# Ranking antibody variants against copper resistance protein C

The target, copper resistance protein C: MSPLIPSLTLVLAGLTGTAEAADDGMLTAPDPFLARKVDTPVHLAHAILVKAIPDRDATITDAPEEILLTFNEGVGNDFLALAVVDGEGKRVDNHDARLDFTDRSKLRTSVSRLTPGRYMVRYRVLSADGHVVSGKYFFQVQNP

The starting antibody Fv: VH: QITLKESGPTLVKPTQTLTLTCTVSGFSLTSYSVHWIRQPPGKALEWLGVINSDDDKGYNAAFMSRLTITKDNSKNQVVLTMNNMDPVDTATYYCARSLDFTWSFDYWGQGTLVTVSS VL: DIQMTQSPSSLSASVGDRVTITCKASQDIRSFLAWYQQKPGKAPKLLIYDASNRYTGVPDRFSGSGYGTDFTFTISSLQPEDIATYFCQQSFELPLTFGQGTKLEIK

Co-folded model of the target and the binder:
């Protein structure tokens, strides 16, 4: 895929554009990826969840003992939250969210005996860009 | 019954320190976050800061140099301290709760109007 | 900081009308948006959370939709008791920020 985009740099969003530069993609080949990712002053974006165990939108048959999230960057310890909520809105994790000792990109919490059902994972992390940001996803437990 | 109630002075002189107490009932401060939010007369709400269930604190950068939020879980109280008050700080001050992992406010206090004037 | 811009700033409608209010975020907030009702002299009341979920006890004439930056709040059939100011709030990141509000009146 041709990166008609990258010279666009810091002007912005949406239907802007206008120069022949990369930021002018609105006139020739609009690429919605460009506007979503305005860089912070330190060239970092929000922390992004890149891997989850159980995986996002997974259906699993063996209930896990732990939820593990991996981010694209190390995250801060302040405002760290990771919760698992069942289909009735009840929190089912053990309130022990923590970062790995040597790898601050990995955030985990333990869970006790998940019964079959759909679960929501919600998290908040301190991004390297200094913002505390939120995320959520689902997984499902089935026992055959 | 879940309630939050703001108490403290309603009139403060410029440069003085405002101290407001939010007293909660019907839920535990070890399970919920409490936020302070103000509304200047006729204007939009402004979020001031939060203290979560495990005592992490976050402040709006616009007020960060003069805000402190503390709590006493056993007294069911969350305290806002705001130094160096100015007439532009005249507003209704609310405390409101959320879960640590959701920041939508399902219960609010009734609010207290604080007027800052000479 | 994420700016929340509401439209319109004020609105007059008749009982029974469908009312629509929009809220735009200055950056992607996914579905992390709430809608509140505030009557004069009262604290705000939560109506919608996570963009589209009605809070407990909220009548089904109130609904919300949207994802990313563009969000819509709808009252399907306006009632006399719905006179209030309505505003959105992003719950995606700190500092939490609010729309400037839409004042709704009945003609």
């Amino acid at each position: 895929m041709s990166p008609l985009i990258p010279s666009l740099t810091l002007v912005l969003a949406g239907l802007t554009g206008t120069a022949e530069a990369a930021d002018d993609g609105m006139l020739t080949a609009p690429d919605p990826f460009l506007a979503r990712k305005v860089d912070t002053p330190v060239h970092l974006a929000h922390a992004i969840l890149v891997k989850a165990i159980p995986d996002r939108d997974a259906t699993i048959t063996d209930a896990p003992e732990e939820i593990l999230l991996t981010f694209n960057e190390g995250v801060g310890n302040d405002f760290l939250a990771l919760a698992v909520v069942d289909g009735e809105g009840k929190r089912v994790d053990n309130h022990d969210a923590r970062l790995d000792f040597t790898d601050r990109s990995k955030l985990r919490t333990s869970v006790s005996r998940l019964t079959p059902g759909r679960y929501m994972v919600r998290y908040r992390v301190l991004s390297a860009d200094g913002h505390v940001v939120s995320g959520k996803y689902f997984f499902q437990v089935q026992n055959p | 019954q879940i309630t939050l109630k703001e108490s403290g002075p309603t009139l403060v002189k410029p440069t003085q320190t405002l101290t407001l107490t939010c007293t909660v009932s019907g839920f535990s401060l070890t399970s919920y976050s409490v936020h302070w939010i103000r509304q200047p007369p006729g204007k939009a709400l402004e979020w001031l800061g939060v203290i979560n269930s495990d005592d992490d604190k976050g402040y709006n950068a616009a007020f960060m140099s003069r805000l402190t939020i503390t709590k006493d879980n056993s007294k069911n109280q969350v305290v806002l301290t705001m130094n160096n008050m100015d007439p532009v700080d005249t507003a209704t001050y609310y405390c409101a709760r959320s879960l640590d992992f959701t920041w939508s406010f399902d219960y609010w206090g009734q609010g207290t109007l604080v007027t800052v004037s000479s | 900081d994420i700016q929340m811009t509401q439209s319109p700033s004020s609105l007059s409608a008749s009982v029974g009308d469908r009312v629509t209010i929009t809220c735009k975020a200055s950056q992607d907030i996914r579905s992390f948006l709430a809608w509140y009702q505030q009557k004069p002299g009262k604290a705000p009341k939560l109506l919608i959370y996570d963009a589209s979920n009605r809070y407990t006890g909220v009548p089904d004439r109130f609904s919300g939709s949207g994802y990313g930056t563009d969000f819509t709040f709808t009252i399907s059939s306006l009632q006399p008791e719905d006179i209030a100011t309505y505003f959105c709030q992003q719950s995606f990141e700190l500092p939490l920020t609010f729309g400037q509000g839409t004042k709704l009146e009945i003609k």

The target site combines basic strand residues (Arg122, Arg124, Lys136), small hydrophobic ones (Ala83, Val85, Val132, Val133) and loops bearing His46, Asp78, Phe79 and Arg91. Numbering is sequential along each chain. All structures and binding effects here are computed, and none is measured.

## CDR-H3 and its light-chain neighbours

Q: The first variant combines heavy-chain Leu99Tyr/Trp103Phe with light-chain Arg30Leu/Leu94Ser. Trp103 rests on target Arg124 and Val132, and Leu94 on target Phe79 and Val132, while the other two make little contact. How does it compare with the start?

A: It ranks worse, and the start remains the running best. No reliable pose emerges, though shrinking two contacting side chains may cost hydrophobic packing.

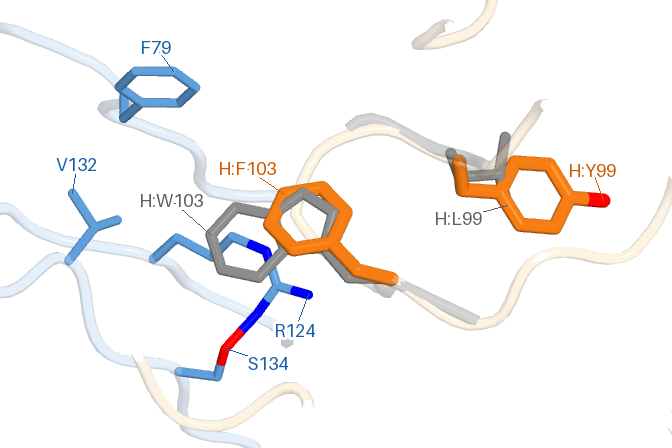
Heavy-chain Trp103Phe/Leu99Tyr is overlaid on the earlier pose, with old side chains gray, new ones orange, and target Phe79, Arg124 and Val132 blue. Throughout, dashed lines are the polar contacts of just the one model drawn; the text goes by what most predictions agree on, which may be fewer bonds.

Q: What about heavy-chain Asp56Asn/Phe101Tyr/Trp103Tyr? Asp56 touches target Phe79 near Asp78, Phe101 lies against target Ala83, Val85, Arg91 and Arg122, and Trp103 covers target Arg124 and Val132.

A: Predicted binding is improved, making this the running best. In a shifted pose, Asn56 meets target Asp78, Tyr101 loses a backbone hydrogen bond, and Tyr103 retains only target Arg124. Relief of repulsion between the aspartates may contribute.

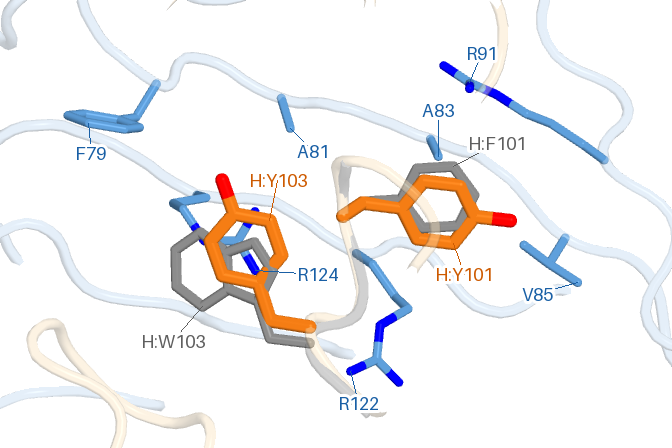
Heavy-chain Phe101Tyr/Trp103Tyr appears in the new pose beside target Val85, Arg122 and Arg124.

Q: Suppose heavy-chain Asp100Pro/Tyr101Leu/Tyr103Phe joins light-chain Glu93Gln. Asp100 and Tyr103 contact target Arg124, Tyr101 covers the target's Val85 patch, and Glu93 hydrogen-bonds to target His46. What follows?

A: The variant ranks far worse and has no dependable pose. Proline may distort the loop, and leucine may cover the patch less well than a ring.

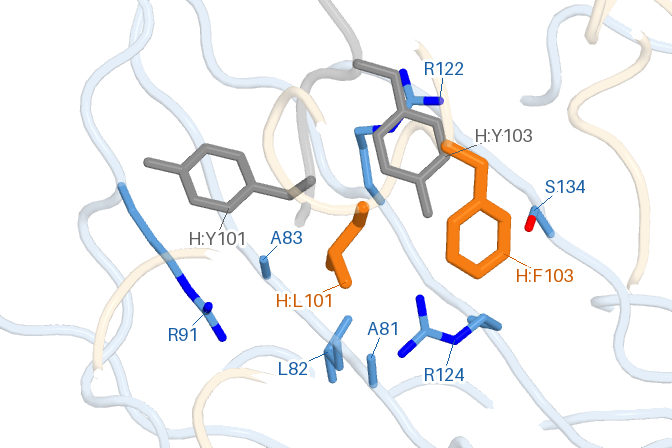
Heavy-chain Tyr101Leu/Tyr103Phe is shown with target Ala83, Arg122 and Arg124.

Q: How does heavy-chain Tyr101Phe fare with light-chain Arg30Asp? Tyr101 occupies that same patch, while Arg30 grazes target Ser134.

A: This pair ranks better and is carried forward. The pose shifts, Phe101 regains its backbone hydrogen bond to target Arg122, and light-chain Phe32 also reaches that arginine. Asp30 only brushes target Lys136, but its charge plausibly suits the basic surface. Either edit could be responsible.

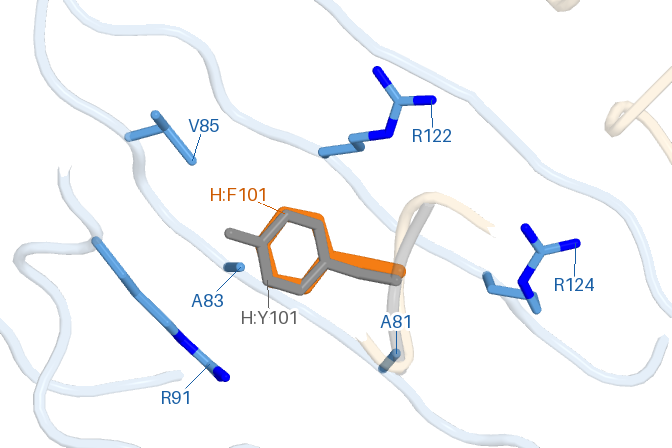
Heavy-chain Tyr101Phe is drawn among target Ala83, Val85, Arg91 and Arg122.

Q: Consider heavy-chain Tyr59Val/Phe101Trp/Thr102Tyr with light-chain Phe32Gln. Phe101 fills its patch, Phe32 spans target Arg122 and Ser134 through Lys136, Thr102 skims target Arg122 and Arg124, and Tyr59 has no steady partner. Which way does the ranking move?

A: Predicted binding is greatly reduced, and the pose is uncertain. Larger CDR-H3 side chains may crowd the strands, while glutamine gives up a broad aromatic contact.

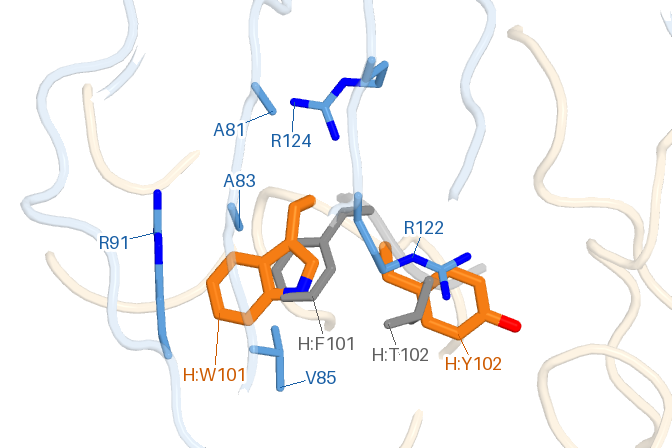
Heavy-chain Phe101Trp/Thr102Tyr appears with target Val85, Arg122 and Arg124.

## CDR-H2 and the light-chain loops

Q: What happens with heavy-chain Asn56Phe and light-chain Asp50Gln/Phe92Asp/Glu93Leu? Asn56 touches target Asp78, and Asp50 forms salt bridges with target Arg122 and Lys136. Phe92 and Glu93 lie against target Val133, hydrogen-bonding to target Ser134 and His46 respectively.

A: It ranks far worse than the running best. No trustworthy pose is available, but losing the salt bridges and placing a charge beside a valine are plausible costs.

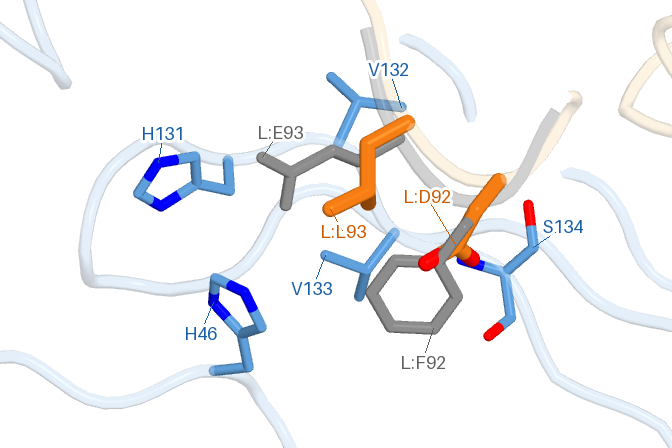
Light-chain Phe92Asp/Glu93Leu is overlaid on the earlier pose near target His46, Val133 and Ser134.

Q: Take heavy-chain Asn56Asp/Gly58Glu/Tyr103Phe with light-chain Leu94Phe. Asn56 meets target Asp78, Gly58 grazes target Phe79, Tyr103 leans on target Arg124, and Leu94 touches target Phe79 and Val132. What would you expect?

A: Predicted binding is sharply reduced. More of CDR-H2 gathers around target Phe79, but Asp56 sits near target Asp78, and Phe94 lacks leucine's backbone hydrogen bond to target Val132. Repulsion and the lost bond may outweigh the added packing.

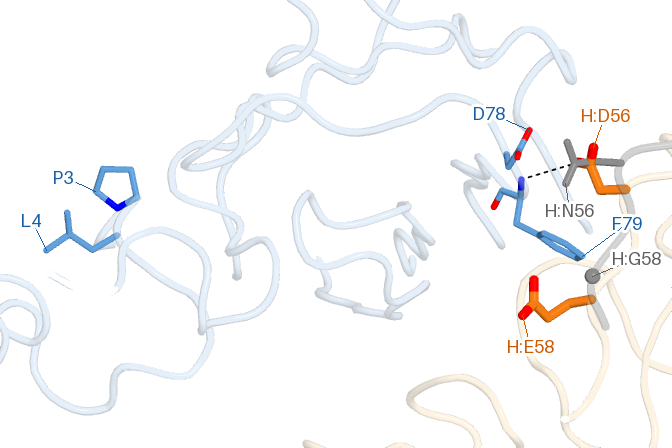
Heavy-chain Asn56Asp/Gly58Glu is shown beside target Asp78 and Phe79.

Q: And heavy-chain Asn56Pro/Tyr59Phe with light-chain Ser31Ile/Asp50Thr? Asn56 contacts target Asp78, Tyr59 has no lasting contact, Ser31 hydrogen-bonds to target Lys136, and Asp50 pairs with target Arg122 and Lys136.

A: The variant ranks far worse and cannot be placed reliably. Target Lys136 probably loses polar partners, and proline may strain CDR-H2.

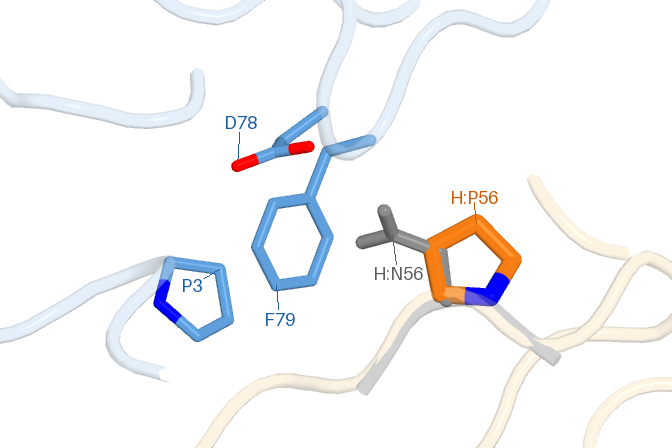
Heavy-chain Asn56Pro is overlaid on the earlier pose near target Asp78 and Phe79.

Q: Where does heavy-chain Asn56Leu with light-chain Asp30Glu/Phe32Tyr/Ser91Thr land? Asn56 adjoins target Asp78, Asp30 brushes target Lys136, Phe32 covers the strand around target Gly135, and Ser91 hydrogen-bonds to target Arg124 and Ser134.

A: It ranks far worse, with no settled pose. Even conservative edits may crowd a close fit, and leucine offers an aspartate no polar partner, but the cause is unresolved.

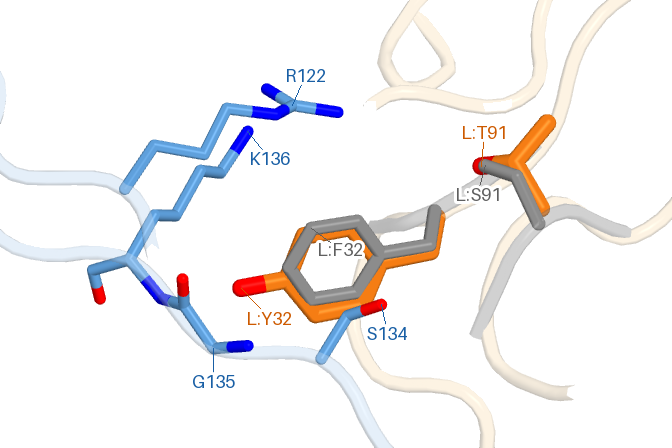
Light-chain Phe32Tyr/Ser91Thr is overlaid on the earlier pose with target Arg122, Ser134, Gly135 and Lys136.

Q: Heavy-chain Asp54Lys reverses the charge of a residue with no steady target contact. What does it do alone?

A: Predicted binding is improved, and Lys54 joins the running best. It makes no steady contact either, but the pose shifts: heavy-chain Asn56 gains packing against target Phe79, and heavy-chain Thr102 a backbone hydrogen bond to target Arg124. The effect seems indirect, perhaps because a less negative loop approaches target Asp78 more easily.

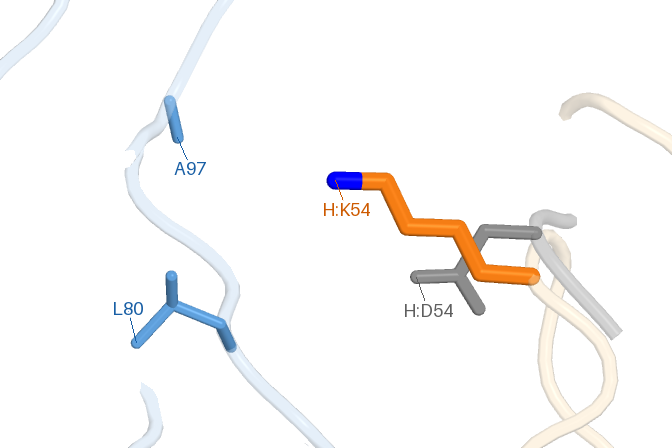
Heavy-chain Asp54Lys is drawn with target Leu80 and Ala97.

## CDR-L3 and the target strands

Q: What comes of heavy-chain Asn56Leu/Tyr103Asp with light-chain Ser31Ile/Glu93Arg? Asn56 now hydrogen-bonds to target Asp78 and Phe79, Ser31 to target Lys136, and Glu93 to target His46. Tyr103 rests against target Arg124.

A: Predicted binding is greatly reduced, leaving no credible pose. The likely costs include lost side-chain hydrogen bonds and the missing ring against arginine.

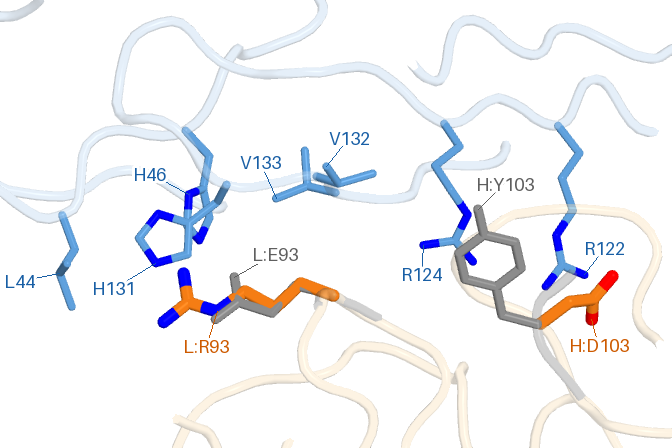
Light-chain Glu93Arg and heavy-chain Tyr103Asp are overlaid on the earlier pose near target His46, Arg124 and Val133.

Q: How about heavy-chain Thr102Asp with light-chain Ser31Asp/Ser91Asn/Glu93Met? Each old residue makes hydrogen bonds: Thr102 to target Arg124, Ser31 to target Lys136, Ser91 to target Arg124 and Ser134, and Glu93 to target His46.

A: This variant ranks better and becomes the running best. In a different pose, Asp102 forms a salt bridge with target Arg122, and Asp31 with target Lys136. Met93 lies across target His46, His131 and Val133, while Asn91 makes only glancing contact. Charge pairing probably helps, although no edit is isolated.

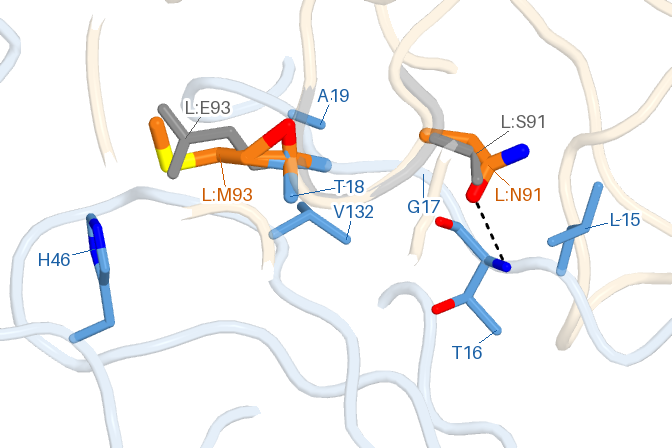
Light-chain Glu93Met/Ser91Asn appears in the new pose with target His46 and Val132.

Q: Light-chain Leu94 nestles against target Val132, their backbones hydrogen-bonded. What does Leu94Lys do by itself?

A: It ranks far worse and yields no reliable pose. A charged side chain probably suits this hydrophobic spot poorly. Serine and phenylalanine also appear here in lower-ranked variants, so shape may matter too.

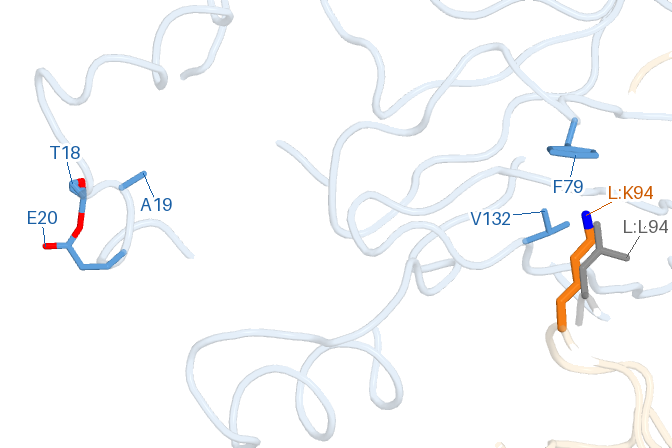
Light-chain Leu94Lys is shown with target Phe79 and Val132.

Q: What if heavy-chain Tyr103Phe accompanies light-chain Met93Thr? Tyr103 contacts target Arg124, and Met93 covers target His46, His131 and Val133.

A: Predicted binding is reduced, so the running best stands. The pose changes, with Phe103 still against target Arg124 and Thr93 hydrogen-bonding to the backbone of target Val132. Losing methionine's packing or tyrosine's hydroxyl could explain the drop.

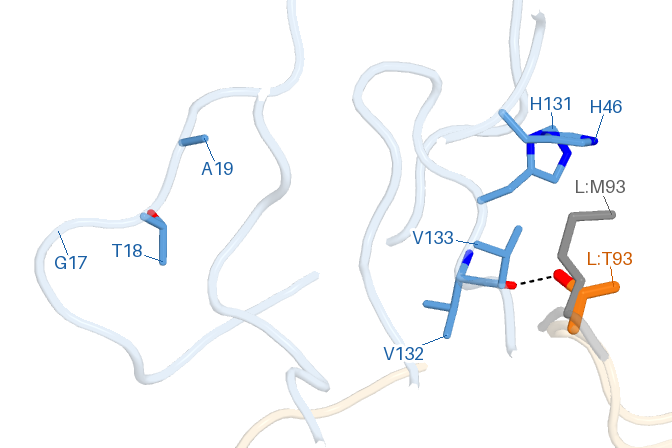
Light-chain Met93Thr is drawn beside target His46, His131, Val132 and Val133.

## The whole interface

The overall best design: VH: QITLKESGPTLVKPTQTLTLTCTVSGFSLTSYSVHWIRQPPGKALEWLGVINSKDNKGYNAAFMSRLTITKDNSKNQVVLTMNNMDPVDTATYYCARSLDFDYSFDYWGQGTLVTVSS VL: DIQMTQSPSSLSASVGDRVTITCKASQDIDDFLAWYQQKPGKAPKLLIYDASNRYTGVPDRFSGSGYGTDFTFTISSLQPEDIATYFCQQNFMLPLTFGQGTKLEIK

It ranks far better than the start and carries heavy-chain Asp54Lys/Asp56Asn/Thr102Asp/Trp103Tyr and light-chain Arg30Asp/Ser31Asp/Ser91Asn/Glu93Met.

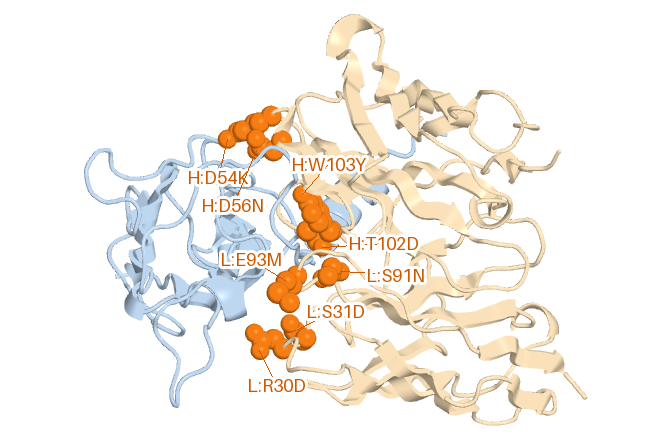
The complex shows the target in pale blue and the binder in pale orange, with side chains that differ from the start as orange spheres.

The predictions favor acidic side chains facing target Arg122 and Lys136, supplied by heavy-chain Asp102 and light-chain Asp31 and Asp50. They also favor aromatic rings on the strands: heavy-chain Phe101 over target Ala83 and Val85, heavy-chain Tyr103 against target Arg124, and light-chain Phe32 over target Gly135. Light-chain Phe92 and Leu94 pair their backbones with target Ser134 and Val132, while light-chain Met93 adds nonpolar packing. Near target Asp78, the preference is for neutral, polar heavy-chain Asn56 on a less acidic loop.

The clearest thing to avoid is lysine at light-chain 94. With less certainty, because those edits come in groups, the predictions also disfavor adding acid to CDR-H2, removing light-chain Asp50, and placing leucine or tryptophan at heavy-chain 101 or phenylalanine at heavy-chain 103.